# Side-chain replacements in a minibinder against a Streptomyces DUF6624 protein

Target, a DUF6624 domain-containing protein or one domain of it: MRITTAPTTRTSGGPENRGLALELLRCMWRAQEAGTSVPRTNAASAVVSEMFAENSEVLRKIIAEHGWPGHSLVGERAAQAAWYIAQHCSDSALQDRALCLMEEAVHKADVNPEHYALLADRVCFNRRQSQRFGTLYVPDSDGRLVLYQVREAARLDDRRRALGLGPHGEYEAALNKWDARFNSRP

Starting binder, 93 residues: MLKKVLEKTIKVADSNSKQELEKGMQELKKLKKELKNNKDEKYYVENAYINPMLMTWELDILDSDTKEVELSMSGKTEEEFKEEIKKYIKEVE

Co-folded model of the target and the binder:
């Protein structure tokens, strides 16, 4: 049984801190909107870079004052936003701290295991290390997505299963289907 | 106006290429902005319609007065996502 959720319900007042939740969500929304526009000038690129830096500062302040903003503090949707900020930030110290905090939180079910796996593999990639959960793919010279090197490949599904994730083959099939749908090639 | 934005979102989810998706997203961005700027509307829409990292379709509906999230919808497939939007449209009619 897959643990991944699809939050579709009305806001119930569940988050302990709705102000923090909204702040995180606004960071994610503005970053996602920027991702649908390709900067065409140096001025536009600088504005996007400043926005990412502002998002990182928001997360950094929340961590300093409250610890990791997990499901119990901000709700699942805003906790996704916190992960999204960490996943896309350029501050490696913040990413490392986020990963450590998320590791503790995932054992308490206060963080989505898929978000943790994605960040863990990103951190491995940034450190030129083999990835742990097989979530990261890189384009080859033809633009095809190729699985980035995996730590102890024979045990990949054991590591994924221990985290509560589905088999890697299913993840790869889904990723290839998404890639084919949105990046059609002649 | 909310219904128009939601129906457009359904059409964008049916895009067959990256170029169609990008064009649909630009049109949707304009509709979302028009809805958000309409002071007579109780709700508006935020968020991207695709999260490539999670391979999900996503949409957030907010209350115009409180600026709080009224509802978040997502789906692992286009069909699941569209069905949730259609369900919501029926509930608010």

The site is mostly helical. It offers aromatic side chains (W29, W83, Y171, W178, F182) among charged ones (E33, R77, E114, R181). All structures and outcomes here come from computation, and none from experiment. Each mutant is built on the best design so far and compared with it.

## L21V

Binder L21, in helix 2, rests against target F182. Does a shorter side chain matter here?

Predicted affinity is about the same. Valine still reaches F182, which probably explains the tolerance.

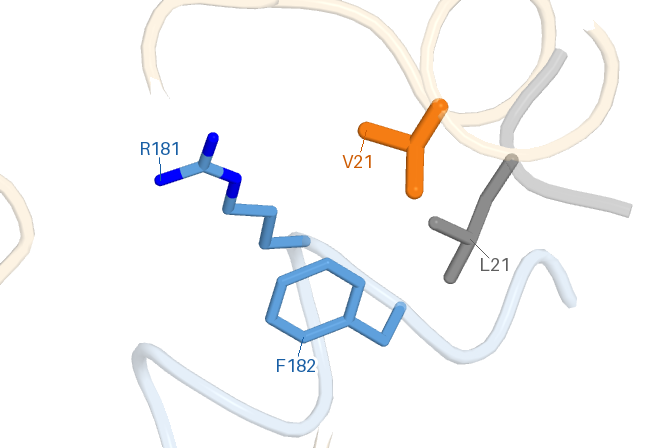
L21V beside target R181 and F182, with the old side chain gray, the new one orange and target residues blue. Only one of the repeated predictions is pictured each time, with dashes for its possible hydrogen bonds; the text goes by what most predictions agree on, which may be fewer bonds.

## K18R and E58D

Binder K18, in helix 2, grazes target F182 and N183. E58, in strand 2, forms a salt bridge with target R77 and a hydrogen bond with Q80. What if both change but keep their charges?

Computed binding hardly moves. R18 gains a hydrogen bond to target N183, and D58 keeps both partners, suggesting that the shorter acid can serve.

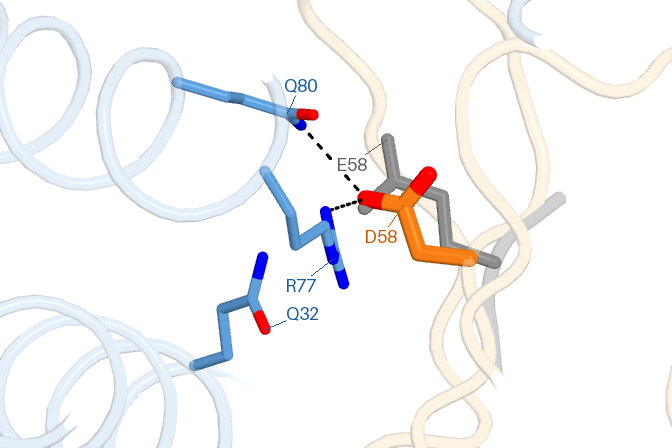
E58D with target Q32, R77 and Q80.

## L54E

The binder's loop residue L54 lies against target Q80, W83, E114 and H115. Can an acid take its place?

Predicted affinity is essentially unchanged. Glutamate stays against W83 and hydrogen bonds to Q80 and H115, but nears the negative E114. Gain and repulsion may cancel.

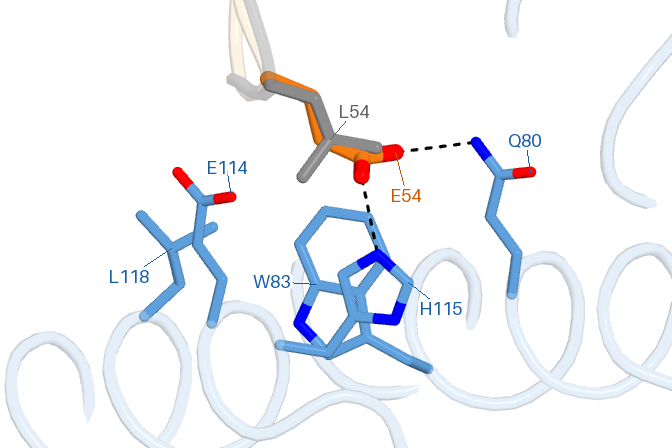
L54E among target Q80, W83, E114, H115 and L118.

## M55G

Binder M55, in strand 2, nestles among target Y171, A174, L175 and W178. What happens without its side chain?

Predicted affinity falls. Glycine makes no lasting contact, and neighboring L54 loses target Q80, W83 and H115. Methionine probably both fills this hydrophobic pocket and steadies the adjoining loop.

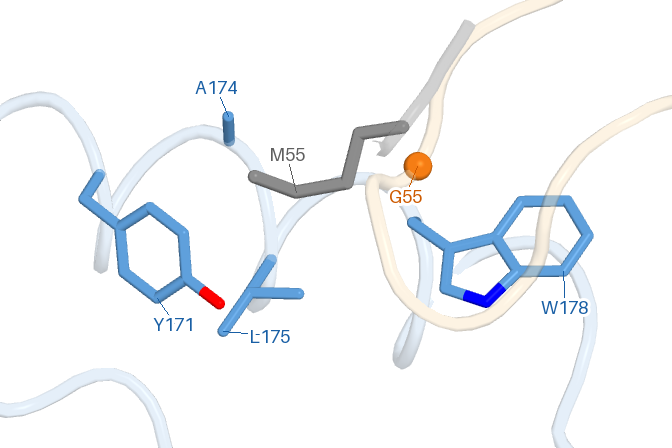
M55G with target Y171, A174, L175 and W178.

## N16D and L54I

The binder's loop residue N16 only brushes target R181, while L54 meets Q80, W83, E114 and H115. How do an acid at 16 and leucine's isomer at 54 fare?

This mutant is predicted to bind more weakly. D16 remains marginal, and I54 retains only W83. Isoleucine branches nearer the backbone than leucine or glutamate and may fit less well, though neither replacement is tested alone.

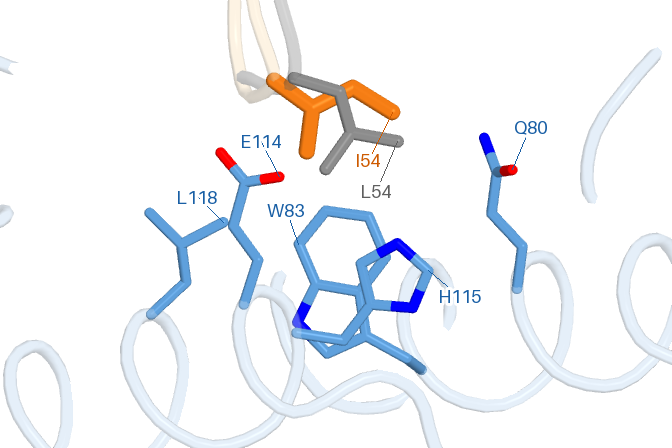
L54I with target Q80, W83, E114, H115 and L118.

## K67R

Binder K67, in a loop, skims target L22 and R26. Does arginine make a difference?

Predicted affinity stays level. R67 merely grazes L22, so the position seems peripheral.

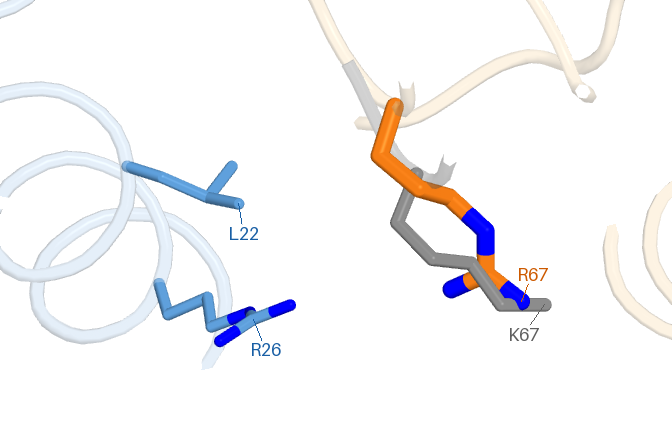
K67R near target L22 and R26.

## N47T and E58K

Binder N47, in strand 1, leans on target W29, and E58 pairs with R77 and Q80. What follows from threonine at 47 and a reversed charge at 58?

Computed binding goes down sharply, and the binder cannot be placed reliably, so its new contacts are unknown. Repulsion between lysine and R77 is a plausible cause, but N47T may contribute.

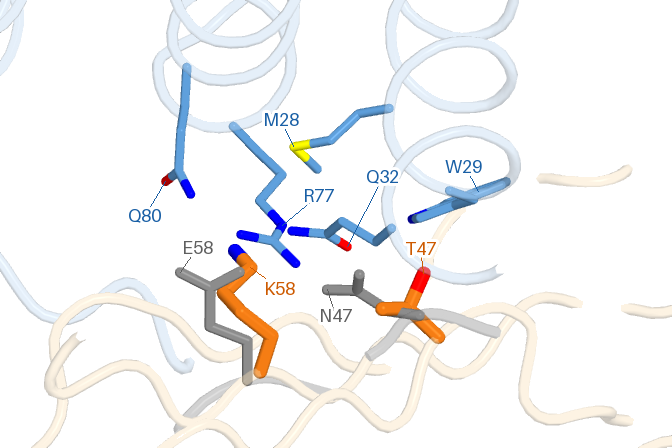
E58K and N47T laid onto the earlier design's pose, with target M28, W29, Q32, R77 and Q80.

## E58V

Can hydrophobic valine stand in for binder E58, the partner of target R77 and Q80?

Predicted affinity is much lower. Valine scarcely reaches R77, and binder D60 and V69 lose their hold on target W29. With aspartate tolerated earlier, this points to a need for negative charge at 58.

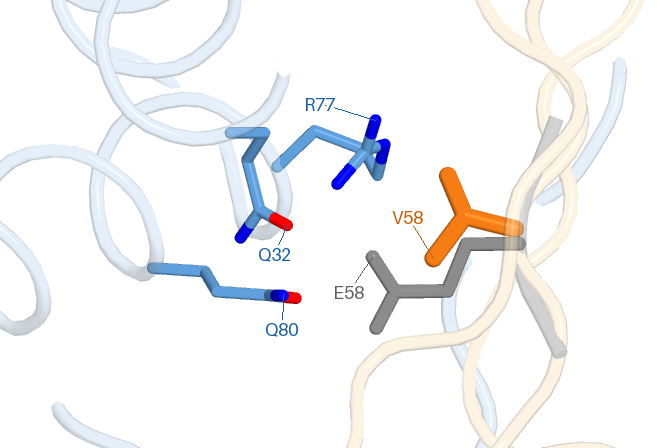
E58V with target Q32, R77 and Q80.

## L62F

Binder L62, in strand 2, sits against target W29. How does an aromatic ring compare?

Predicted affinity drops. F62 still meets W29, but binder V69 no longer does. The larger ring may crowd that surface.

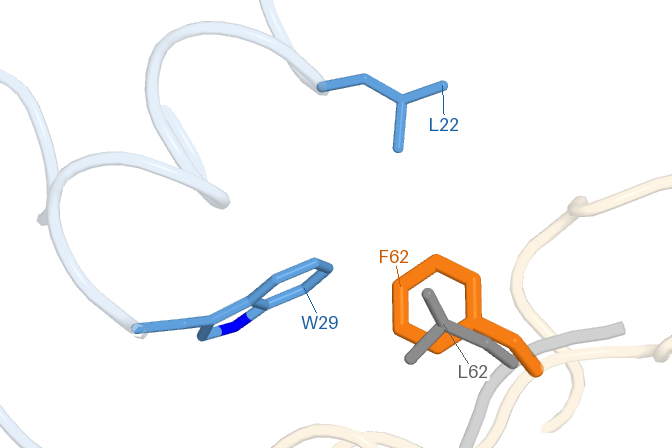
L62F beside target L22 and W29.

## K29Q and E78K

Binder K29, in helix 2, forms a salt bridge with target E33, and E78, in a loop, forms one with R181. What if the first turns neutral and the second positive?

The mutant is predicted to bind more weakly. Both bridges vanish, as does the one from binder E70 to target R10. Lost charge pairing is the likely reason, though each replacement's share is unknown.

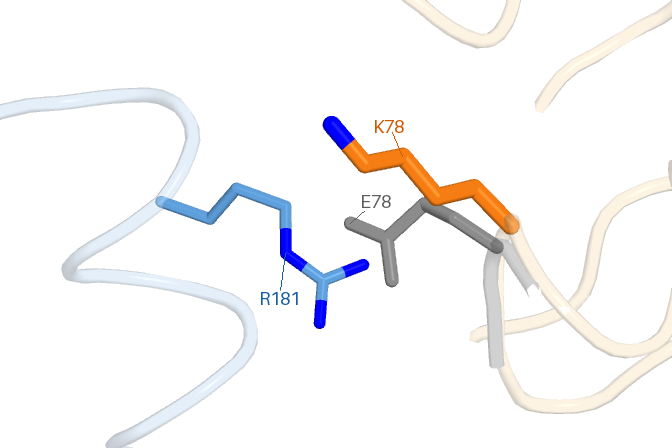
E78K near target R181.

## A13S

Binder A13, in helix 1, makes a backbone hydrogen bond with target R181. Does adding a hydroxyl matter?

Predicted affinity rises, and this mutant becomes the best design so far. S13 keeps the same bond, so its own contacts do not explain the gain. Elsewhere, binder E58 gains target Q32, S72 bonds backbone to backbone with T9, and S74 meets R77, while L54 and V69 lose contacts. The binder may settle a little differently.

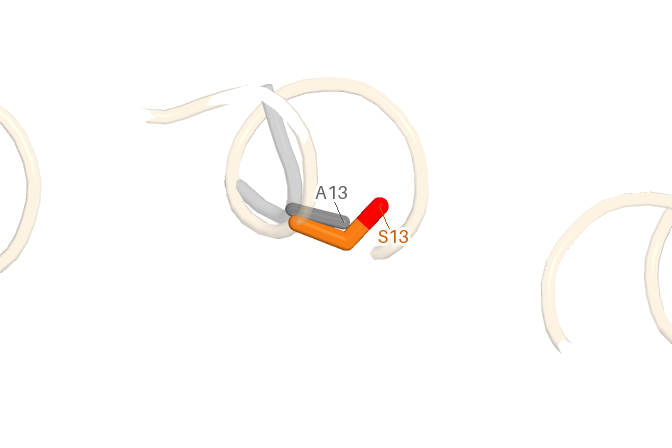
A13S, with no target residue close enough to be drawn.

## E84D

With A13S carried forward, binder E84 in helix 3 lightly touches target T8. What does a shorter acid do?

Computed binding is much the same. Aspartate is just as marginal, so little seems to be at stake.

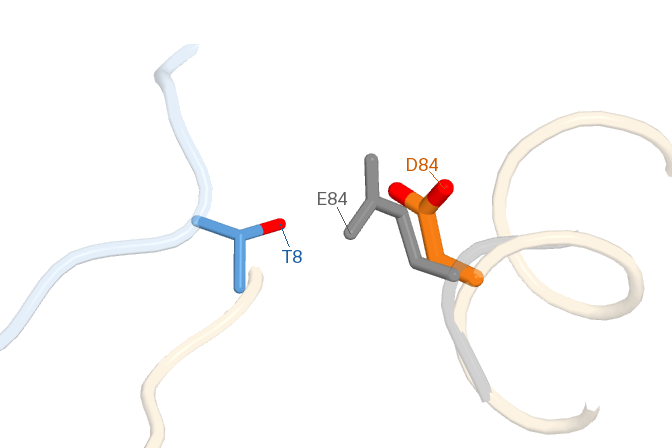
E84D near target T8.

## I50F

Binder I50, in strand 1, lies against target W178 and F182. Do these rings welcome another?

Predicted affinity is lower. F50 touches both, while binder E70 loses its bridge to target R10. The space may suit a compact side chain better.

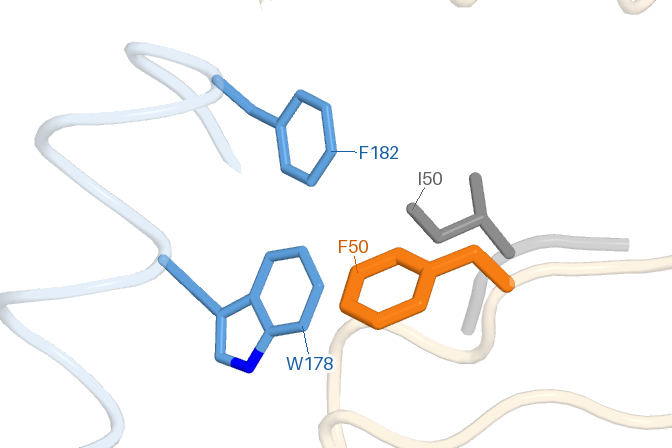
I50F with target W178 and F182.

## I50Y

And what if tyrosine replaces binder I50 against target W178 and F182?

Predicted affinity falls steeply. Y50 also touches both rings, but contacts shift elsewhere, and those of binder E58 with target Q32 and S74 with R77 disappear. Bulk is again a likely problem, perhaps compounded by a hydroxyl in hydrophobic surroundings.

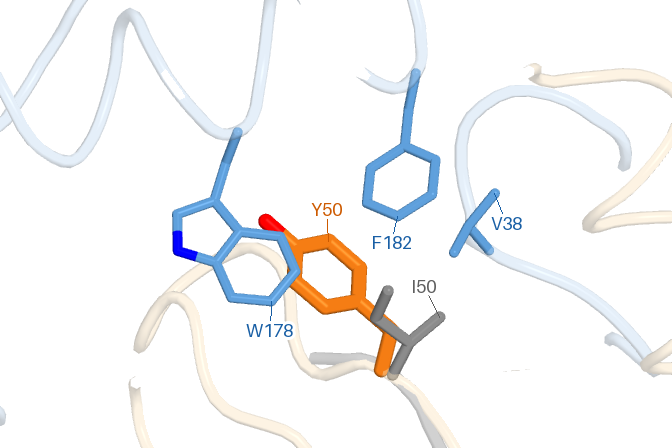
I50Y with target V38, W178 and F182.

## G75F and Y88F

Binder G75, in strand 3, brushes target T4, T5 and A6, and Y88, in helix 3, brushes R10. What does phenylalanine at both positions bring?

This mutant is predicted to bind more tightly and becomes the best design so far. Yet F75 only skims target I3 and T5, and F88 has no persistent contact. Elsewhere, binder N16 bonds to target R181, M53 meets H88 and L54 regains Q80, while contacts with T8, R10 and T36 go. The effect may be indirect, and neither replacement can be credited alone.

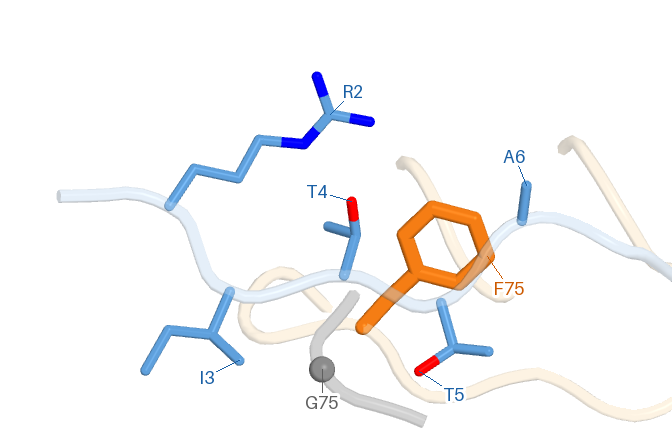
G75F beside target R2, I3, T4, T5 and A6.

## M55Q and K76M

The design now carries A13S, G75F and Y88F. Binder M55 fills the pocket of target Y171, A174, L175 and W178, and K76, in a loop, forms a salt bridge with E114. How do glutamine at 55 and methionine at 76 fare?

Computed binding goes down markedly. Q55 keeps only W178, and M76 has no stable partner. As with glycine, the pocket probably goes underfilled, but the lost bridge may matter too.

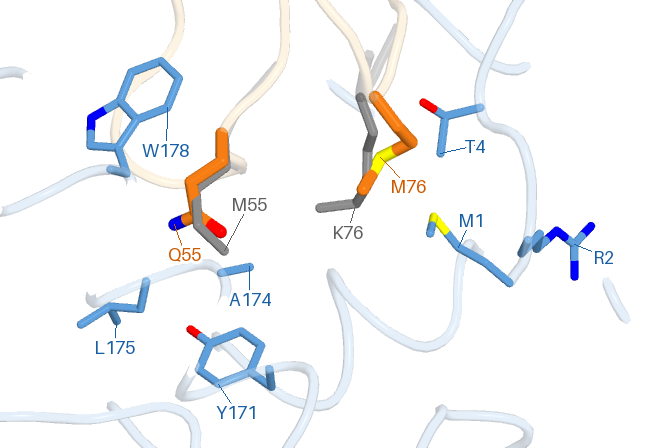
M55Q and K76M with target M1, R2, T4, Y171, A174, L175 and W178.

## N16E and Y49K

Binder N16 now hydrogen bonds to target R181, and Y49, in strand 1, rests on Q32. What if both become charged?

Predicted affinity is lower. E16 hardly reaches R181. K49 stays against Q32 and bonds to its backbone, but binder N47 loses its bond to Q32 and W57 leaves target W178. These losses may outweigh the new bond, and either replacement could be responsible.

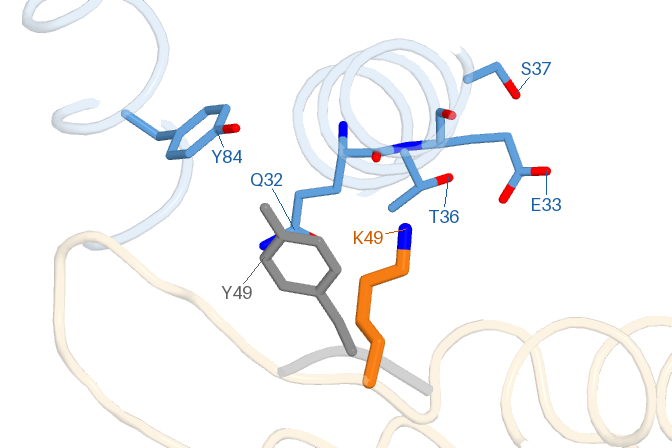
Y49K with target Q32, E33, T36, S37 and Y84.

## The final design

The best design overall carries A13S, G75F and Y88F. Its predicted affinity is far higher than that of the start, and its interface is modelled with confidence.

Final sequence: MLKKVLEKTIKVSDSNSKQELEKGMQELKKLKKELKNNKDEKYYVENAYINPMLMTWELDILDSDTKEVELSMSFKTEEEFKEEIKKFIKEVE

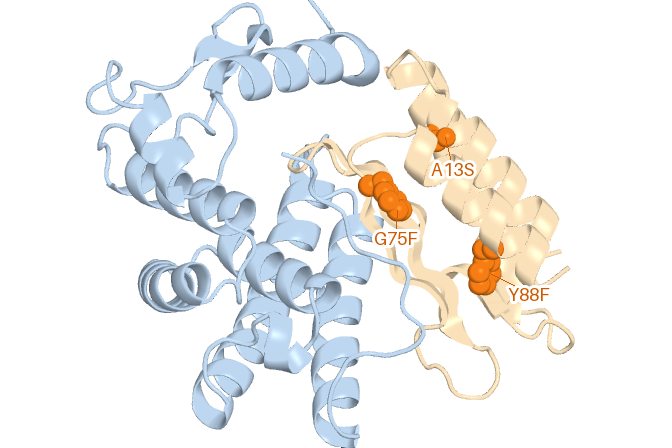
The final complex, with the target pale blue, the binder pale orange and side chains that differ from the start as orange spheres.

## What this target wants

The predictions favor well-fitted aliphatic side chains against the target's aromatics: binder M55 in the pocket by Y171 and W178, I50 against W178 and F182, and L62 on W29. Position 54, beside target W83, accepts leucine or glutamate, and position 21 accepts leucine or valine.

They also favor an acid at binder position 58, facing target R77 alongside D60. The salt bridges from binder K29, K76 and E78 to target E33, E114 and R181 look worth keeping, though the evidence comes from paired replacements. Serine at 13 and the phenylalanine pair at 75 and 88 are favored, apparently for indirect reasons.

The predictions argue against aromatic rings at binder positions 50 and 62, an emptied pocket at 55 and, above all, loss of the negative charge at 58.